# Designing a minibinder for a mixed charged and hydrophobic surface

A surface that sets charged side chains beside hydrophobic ones poses a chemical problem. Covering hydrocarbon releases water favorably, but covering a charge costs energy unless a suitable partner replaces that water. Our target, pyridoxamine 5'-phosphate oxidase from Haloferacales, offers such a site across its helices, strands and loops.

Target sequence: MSDEESAVVLDRSAIDEVLGTGGVGVLALADDNEPYAIPISYGYDGDAGEVYLRLGFGEDSEKRRFLNSSDGVALVVSNESDEGWVSVVVRGPLTDVPEASIDGAVVDSIRAIDIPFFTVYDEDPRELAYDLYRLTPETITGRREKPSVGIE

Starting binder, 93 residues: SERREGIKLILKQNLGLPDEYVEKMADAVEKAKKEKDKVKAVDILIKQVEEFLEDIKKKDDGKDKELERQEKVLEHRLKKLREYKEKYEKENQ

This is the structural model for those sequences.
Amino acid sequence: MSDEESAVVLDRSAIDEVLGTGGVGVLALADDNEPYAIPISYGYDGDAGEVYLRLGFGEDSEKRRFLNSSDGVALVVSNESDEGWVSVVVRGPLTDVPEASIDGAVVDSIRAIDIPFFTVYDEDPRELAYDLYRLTPETITGRREKPSVGIE
Amino acid sequence: SERREGIKLILKQNLGLPDEYVEKMADAVEKAKKEKDKVKAVDILIKQVEEFLEDIKKKDDGKDKELERQEKVLEHRLKKLREYKEKYEKENQ
């Protein structure tokens, strides 16, 4: 664990810039003490303070098991920049958004965000069935780590 | 309306089904949203998906890859809706 006082804590405006309207991050899930982490595409509505995920399922998978077992999740987004590494961690409950729950707020968020399509090896994203999920942040923390300077 | 168009956008993104099915599914969603009983609301959606599956199975002779894809999407959706129904039934008990 590096010295936390050496990193710059991001304010909300900087967090919103890092998350943008959407991108790719890592979703961390758990079944009791068993961790499961996957790359994931997300959308972010900074005005509403909500994160959206579209999760595709081809077959029954460990992804479904861990989604059902996780009360809270974490989304980690990190980028390399000229000023060093920037990271944002979003923690909170992940809930599905069934069709009957689509209201005006959900519609407004979906129109404002851009959840990129993302494939891992030879999967065609258009062949997957998707479910919409909302991650409601209980905490959002962001940090900028200064570029490493040569200490030799 | 703007809300209906937004619902259709979400359905199209999630399901990737032809516009005719998206229109009918949006109608079912609007009906389900008016229903205060969650079990009855999800039943409206289940019935609509079952009708889509029946229609596709009548057309599918086993050689159309797009129809096979649509069946898989709808079967996944139906399984999910039935899971919601079971969850809501337990909440009422």

All structures and binding outcomes here are computational estimates, and none has been measured.

At the start, helix 1 of the binder rests I10 against target I102, V107 and I110. Helix 4 presents H76, R77, K80 and Y84 to a region containing target D96, E99 and D131. Each step makes one or more swaps in the working design, the best so far, and is judged against it. Swapped positions always belong to the binder.

## Step 1: L9E

L9E leaves predicted binding about the same. Leucine in helix 1 only grazes target I110 and R111, while glutamate forms a salt bridge with R111. The new pair may merely repay the cost of taking water from its charges. The swap is not kept.

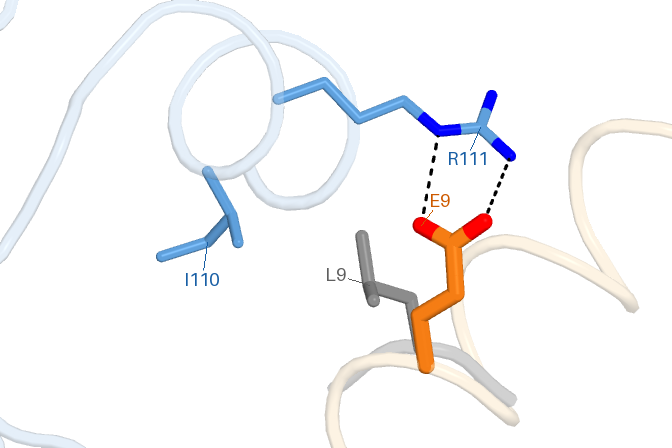
L9E beside target I110 and R111, with the old side chain gray, the new one orange and target residues blue. Here and below, any dashes link polar atoms that lie close in one sampled model; the description keeps to bonds found in a majority of the models.

## Step 2: I10V, L11A, R77E

Together, I10V, L11A and R77E are strongly disfavored by the calculation, and no reliable pose emerges. Valine shortens the side chain resting on target I102, V107 and I110, and alanine trims a marginal contact with target E99. Glutamate reverses the charge that pairs with target E99 and D131. Repulsion is a plausible cause, but the swaps are not separated.

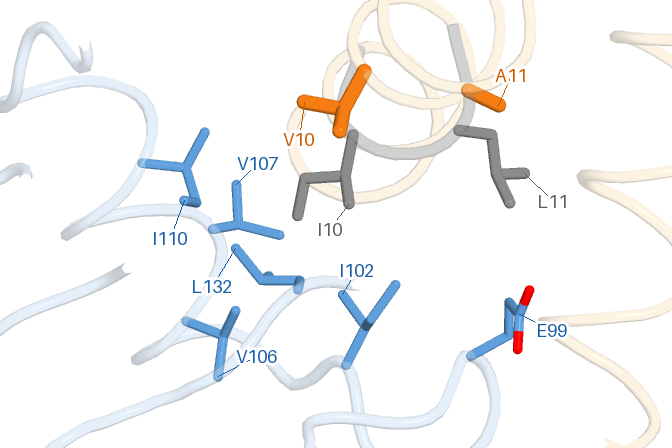
I10V and L11A, overlaid on the earlier pose, near target E99, I102, V107 and I110.

## Step 3: R3Y

R3Y is predicted to strengthen binding. Arginine, in a loop near the binder's N-terminus, hardly reaches target G104 and V107, whereas tyrosine packs against both. Glycine has no side chain, which probably lets a flat ring lie close to the target helix. Y3 enters the working design.

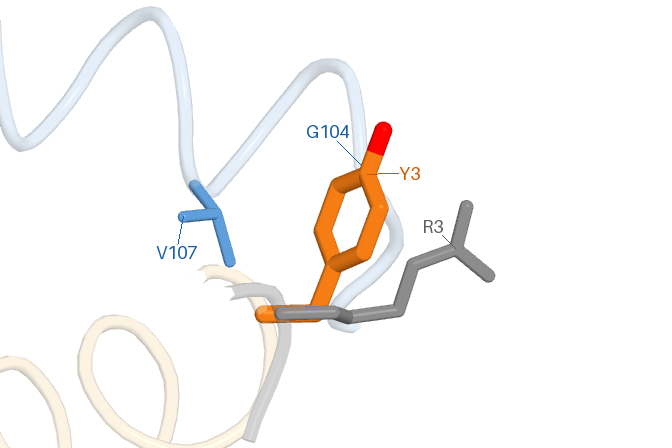
R3Y with target G104 and V107.

## Step 4: N14Q, R69N, K80N

The calculation strongly disfavors N14Q, R69N and K80N, giving no trustworthy complex. In the working design, N14 packs against target Y130 and shares a backbone hydrogen bond with it. R69 touches target E127, and K80 pairs with target D96, though it also lies near the like charge of target R64. Losing positive charge beside acids may matter, but no swap can be singled out.

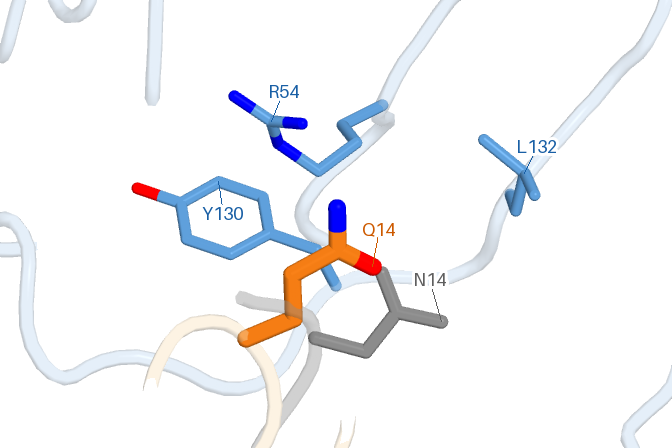
N14Q, overlaid on the earlier pose, near target R54, Y130 and L132.

## Step 5: N14I, D64S

The pair N14I and D64S is favored by the calculation. Position 14 trades its contacts with target Y130 for packing against target R54 and L132. Isoleucine suits both leucine and the hydrocarbon stem of arginine. Neighboring binder L15 also gains contact with target E99 and D131.

Binder position 64, in a loop, makes no lasting contact before or after. N14I is thus the likelier contributor, although it is not tested alone. Both swaps carry forward.

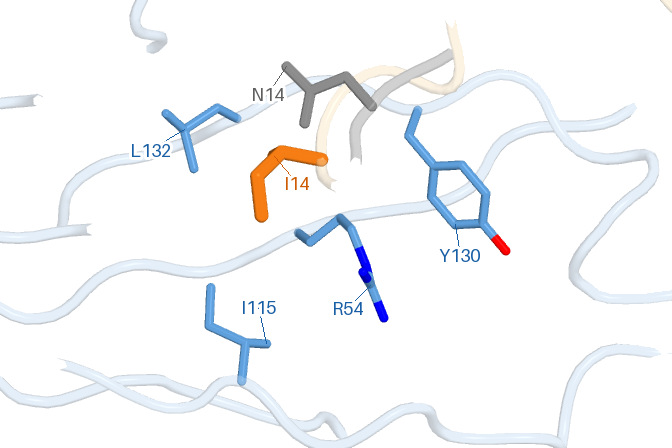
N14I among target R54, I115, Y130 and L132.

## Step 6: I10F

I10F is predicted to weaken binding greatly. The ring keeps target I102 and I110 and reaches E99 and L132, but gives up V107. Binder I14 also loses target R54, and binder Y84 loses its hydrogen bond to target D96. The larger side chain seems to disturb the fit well beyond its own patch.

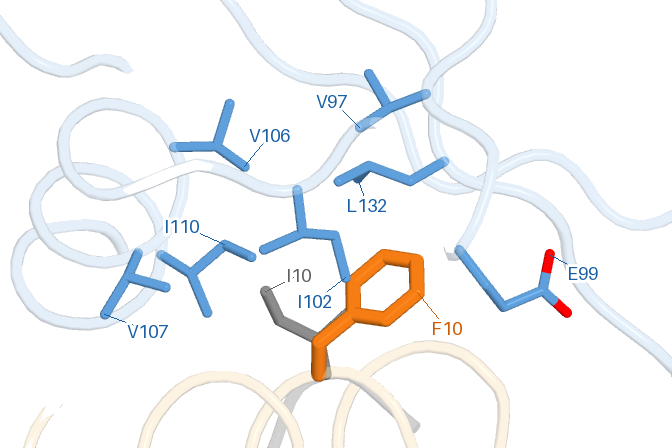
I10F near target E99, I102, V107, I110 and L132.

## Step 7: Y3H, R77K

With Y3H and R77K, predicted binding weakens sharply. Histidine loses tyrosine's packing on target D103, G104 and V107, along with a hydrogen bond to the target I102 backbone. Lysine still engages target D131 and the Y130 backbone, but drops E99. Arginine's broad guanidinium group is probably better at spanning separate acids, though either swap could drive the loss.

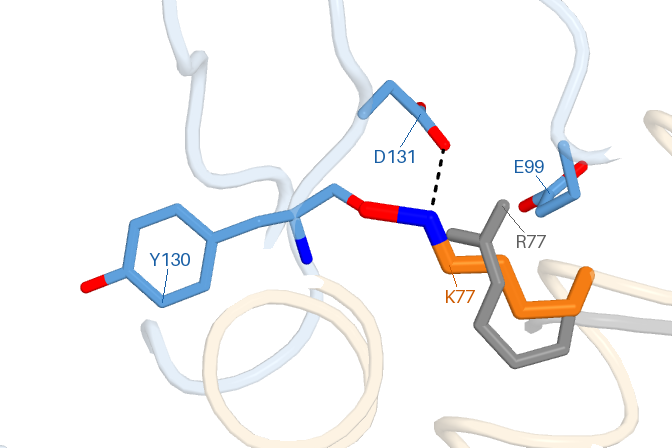
R77K with target E99, Y130 and D131.

## Step 8: E5Y, L9F, L81P

E5Y, L9F and L81P are heavily disfavored by the calculation and yield no dependable pose. All replace peripheral residues: E5 and L9 brush target R111, and L81 brushes target E99. Proline lacks a backbone amide hydrogen and could distort helix 4, but the new aromatic rings may also contribute.

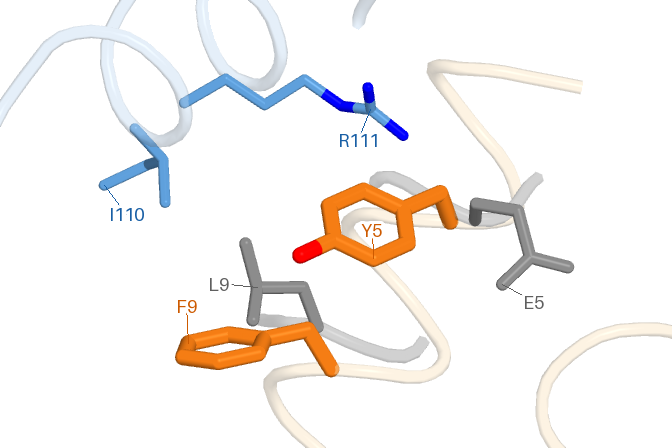
L9F and E5Y, overlaid on the earlier pose, near target I110 and R111.

## Step 9: L15R, Y84W

Combining L15R with Y84W is predicted to weaken binding considerably. Arginine replaces leucine's packing on target E99 and D131 with salt bridges, and hydrogen bonds to the target V97 backbone. Tryptophan retains tyrosine's contacts with target D96 and P98. These contacts do not explain the result. One possibility is that R15 crowds acids already served by binder R77.

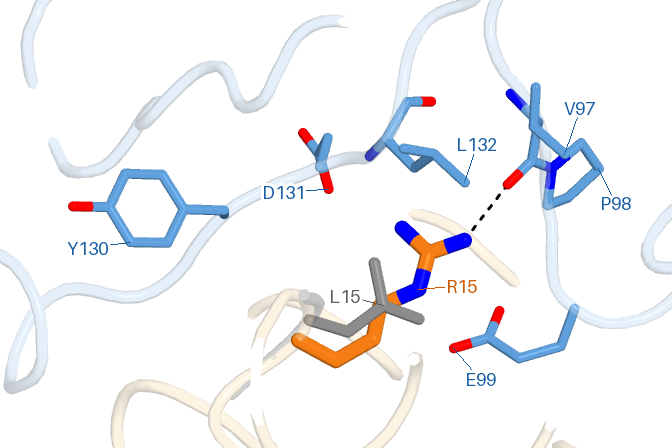
L15R near target V97, E99 and D131.

## Step 10: Y84L

Y84L alone is strongly disfavored by the calculation, leaving no credible pose. Tyrosine in helix 4 packs against target D96 and P98 and hydrogen bonds to D96. Leucine offers neither a flat ring nor a side-chain donor, and either feature could be what is missed.

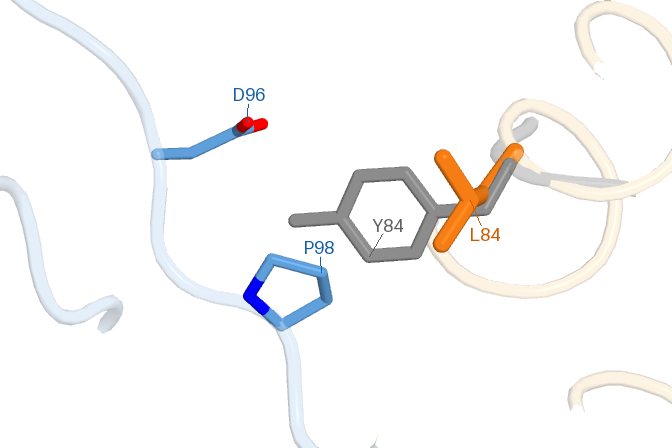
Y84L, overlaid on the earlier pose, beside target D96 and P98.

## Step 11: K80E

Predicted binding weakens severely with K80E, and the binder cannot be placed reliably. Lysine forms a salt bridge with target D96 and packs against target D131. A carboxylate here would face those acids, so repulsion is the likely explanation.

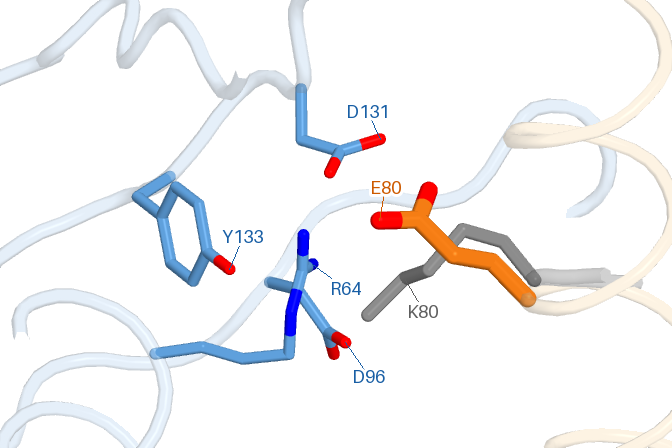
K80E, overlaid on the earlier pose, among target R64, D96, D131 and Y133.

## Step 12: R77Q

R77Q is strongly disfavored by the calculation, with no convincing complex. Arginine bridges target E99 and D131 and hydrogen bonds to the target Y130 backbone. Glutamine can donate hydrogen bonds, but is shorter and neutral. This isolated swap suggests that polarity cannot substitute for arginine's charge and reach.

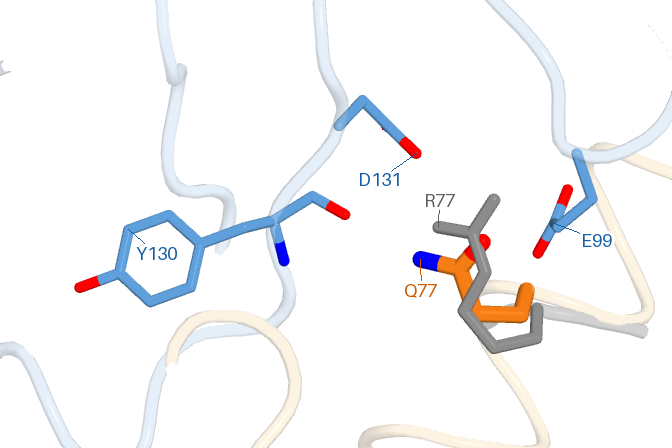
R77Q, overlaid on the earlier pose, near target E99, Y130 and D131.

## Step 13: L15R, R69Y

L15R paired with R69Y is predicted to weaken binding greatly. R15 again engages target V97, E99 and D131. Position 69 exchanges packing on target E127 for a hydrogen bond to the target A129 backbone, while binder R77 loses its bond to target Y130. Both variants containing R15 fare poorly, which casts suspicion on it without isolating it.

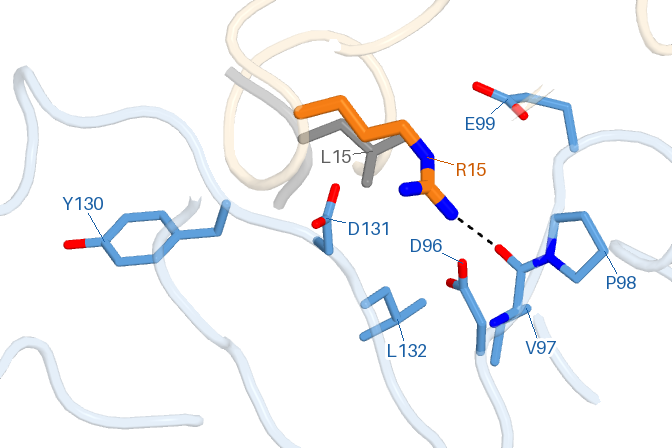
L15R with target D96, V97, E99 and D131.

## Step 14: L81V

The calculation strongly disfavors L81V and finds no reliable pose. Leucine's faint contact with target E99 does not account for this. Valine is smaller and less comfortable in a helix, so L81 may support the binder's own structure, an inference that also fits the proline variant.

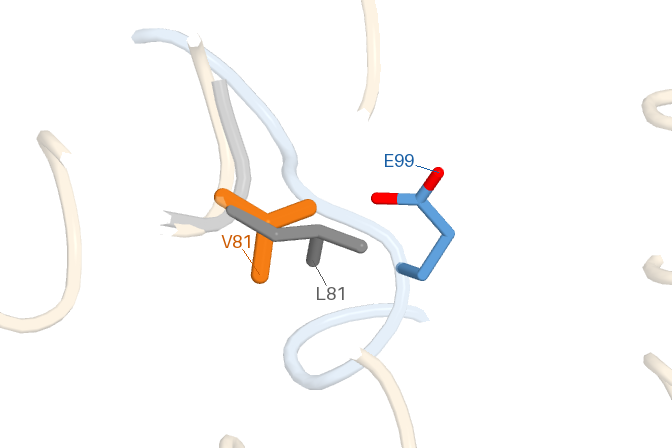
L81V, overlaid on the earlier pose, near target E99.

## Step 15: L9E, Q13D, L15F

L9E, Q13D and L15F together are predicted to strengthen binding. E9 pairs with target R111, and D13 gives up glutamine's slight contact with target R54. Compared with leucine, F15 keeps target E99, leaves D131 and gains P98 and L132, nonpolar surfaces suited to a ring. Binder I14 now makes the backbone hydrogen bond to target Y130, although binder Y3 loses its hold on target I102 and D103.

Since L9E changed little in step 1, F15 is an attractive but unproven explanation. All three swaps join the working design.

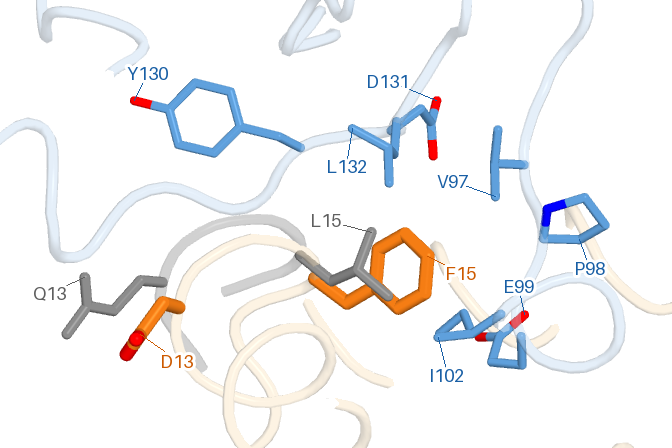
L15F and Q13D near target P98, E99, D131 and L132.

## Step 16: L11H, M25N, R69K

The combination L11H, M25N and R69K is disfavored by the calculation. Histidine turns a marginal contact with target E99 into packing and a hydrogen bond, and K69 gains contact with target L128. However, asparagine in helix 2 loses methionine's packing on E99, binder V29 leaves E99 too, and binder F15 leaves target P98. The lost packing may outweigh the gains.

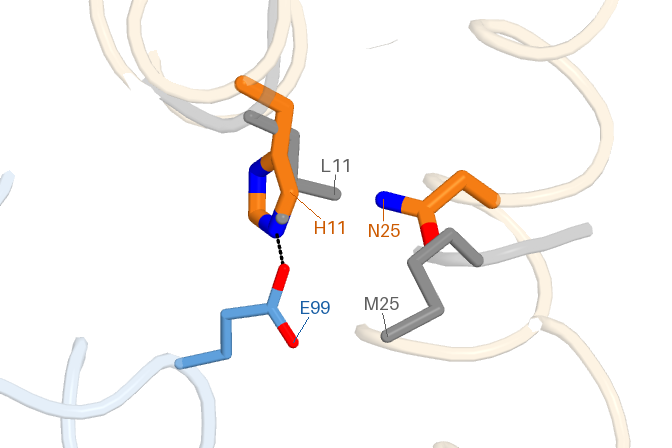
L11H and M25N around target E99.

## Step 17: E5K, F15L, E83R

E5K, F15L and E83R are predicted to weaken binding substantially. L15 keeps target E99 and L132 but exchanges P98 for D131, and binder I14 loses its backbone bond to target Y130. Position 5 still only skims target R111, now with a like charge, and position 83 makes no stable contact in either form. Leucine served in earlier working designs, so its return may not explain the whole drop.

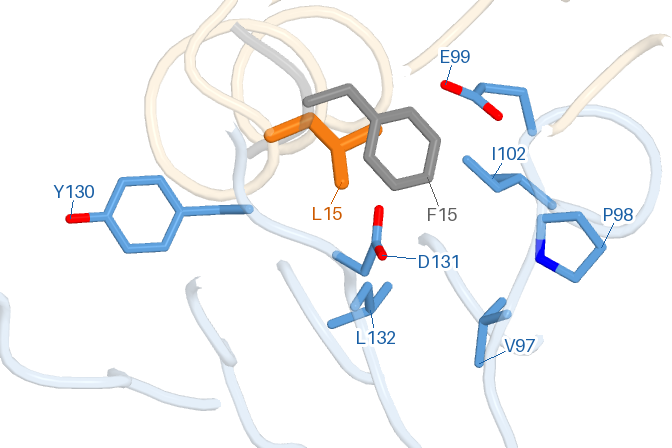
F15L near target P98, E99, D131 and L132.

## What this target asks of a binder

The best design comes from step 15. It carries R3Y, L9E, Q13D, N14I, L15F and D64S, and is predicted to bind far more strongly than the start, with a confidently modelled interface.

Final sequence: SEYREGIKEILKDIFGLPDEYVEKMADAVEKAKKEKDKVKAVDILIKQVEEFLEDIKKKDDGKSKELERQEKVLEHRLKKLREYKEKYEKENQ

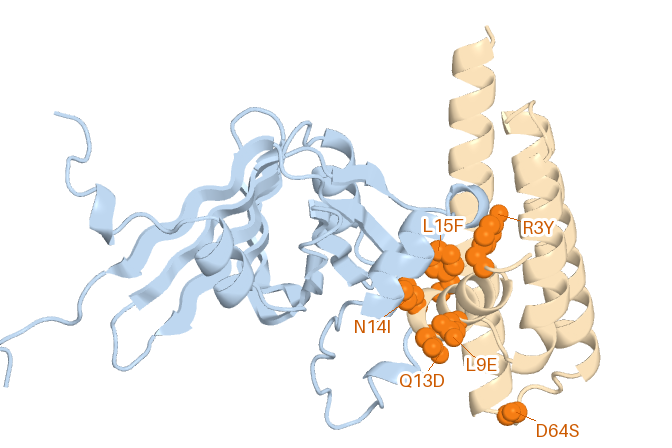
The final complex, with the target pale blue, the binder pale orange and side chains that differ from the start as orange spheres.

The predictions favor well-fitted packing from the binder's N-terminal loop and helix 1. Tyrosine at 3 covers target G104 and V107, and isoleucine at 10 fits target I102, V107 and I110. Isoleucine at 14, beside target R54, Y130 and L132, and phenylalanine at 15, beside target P98, E99 and L132, are supported only in combination with other swaps. In helix 2, M25 and V29 pack against target E99.

Along helix 4, the predictions favor arginine at 77 for target E99 and D131, lysine at 80 near the target's aspartates, and tyrosine at 84 for target D96 and P98. Leucine at 81 is worth keeping despite its scant contact. H76 hydrogen bonds to target D131 but is never varied.

The calculations argue against phenylalanine at 10, glutamine at 77, glutamate at 80, valine at 81 and leucine at 84, and less directly against arginine at 15. On this surface, an added salt bridge or a larger side chain does not by itself strengthen predicted binding.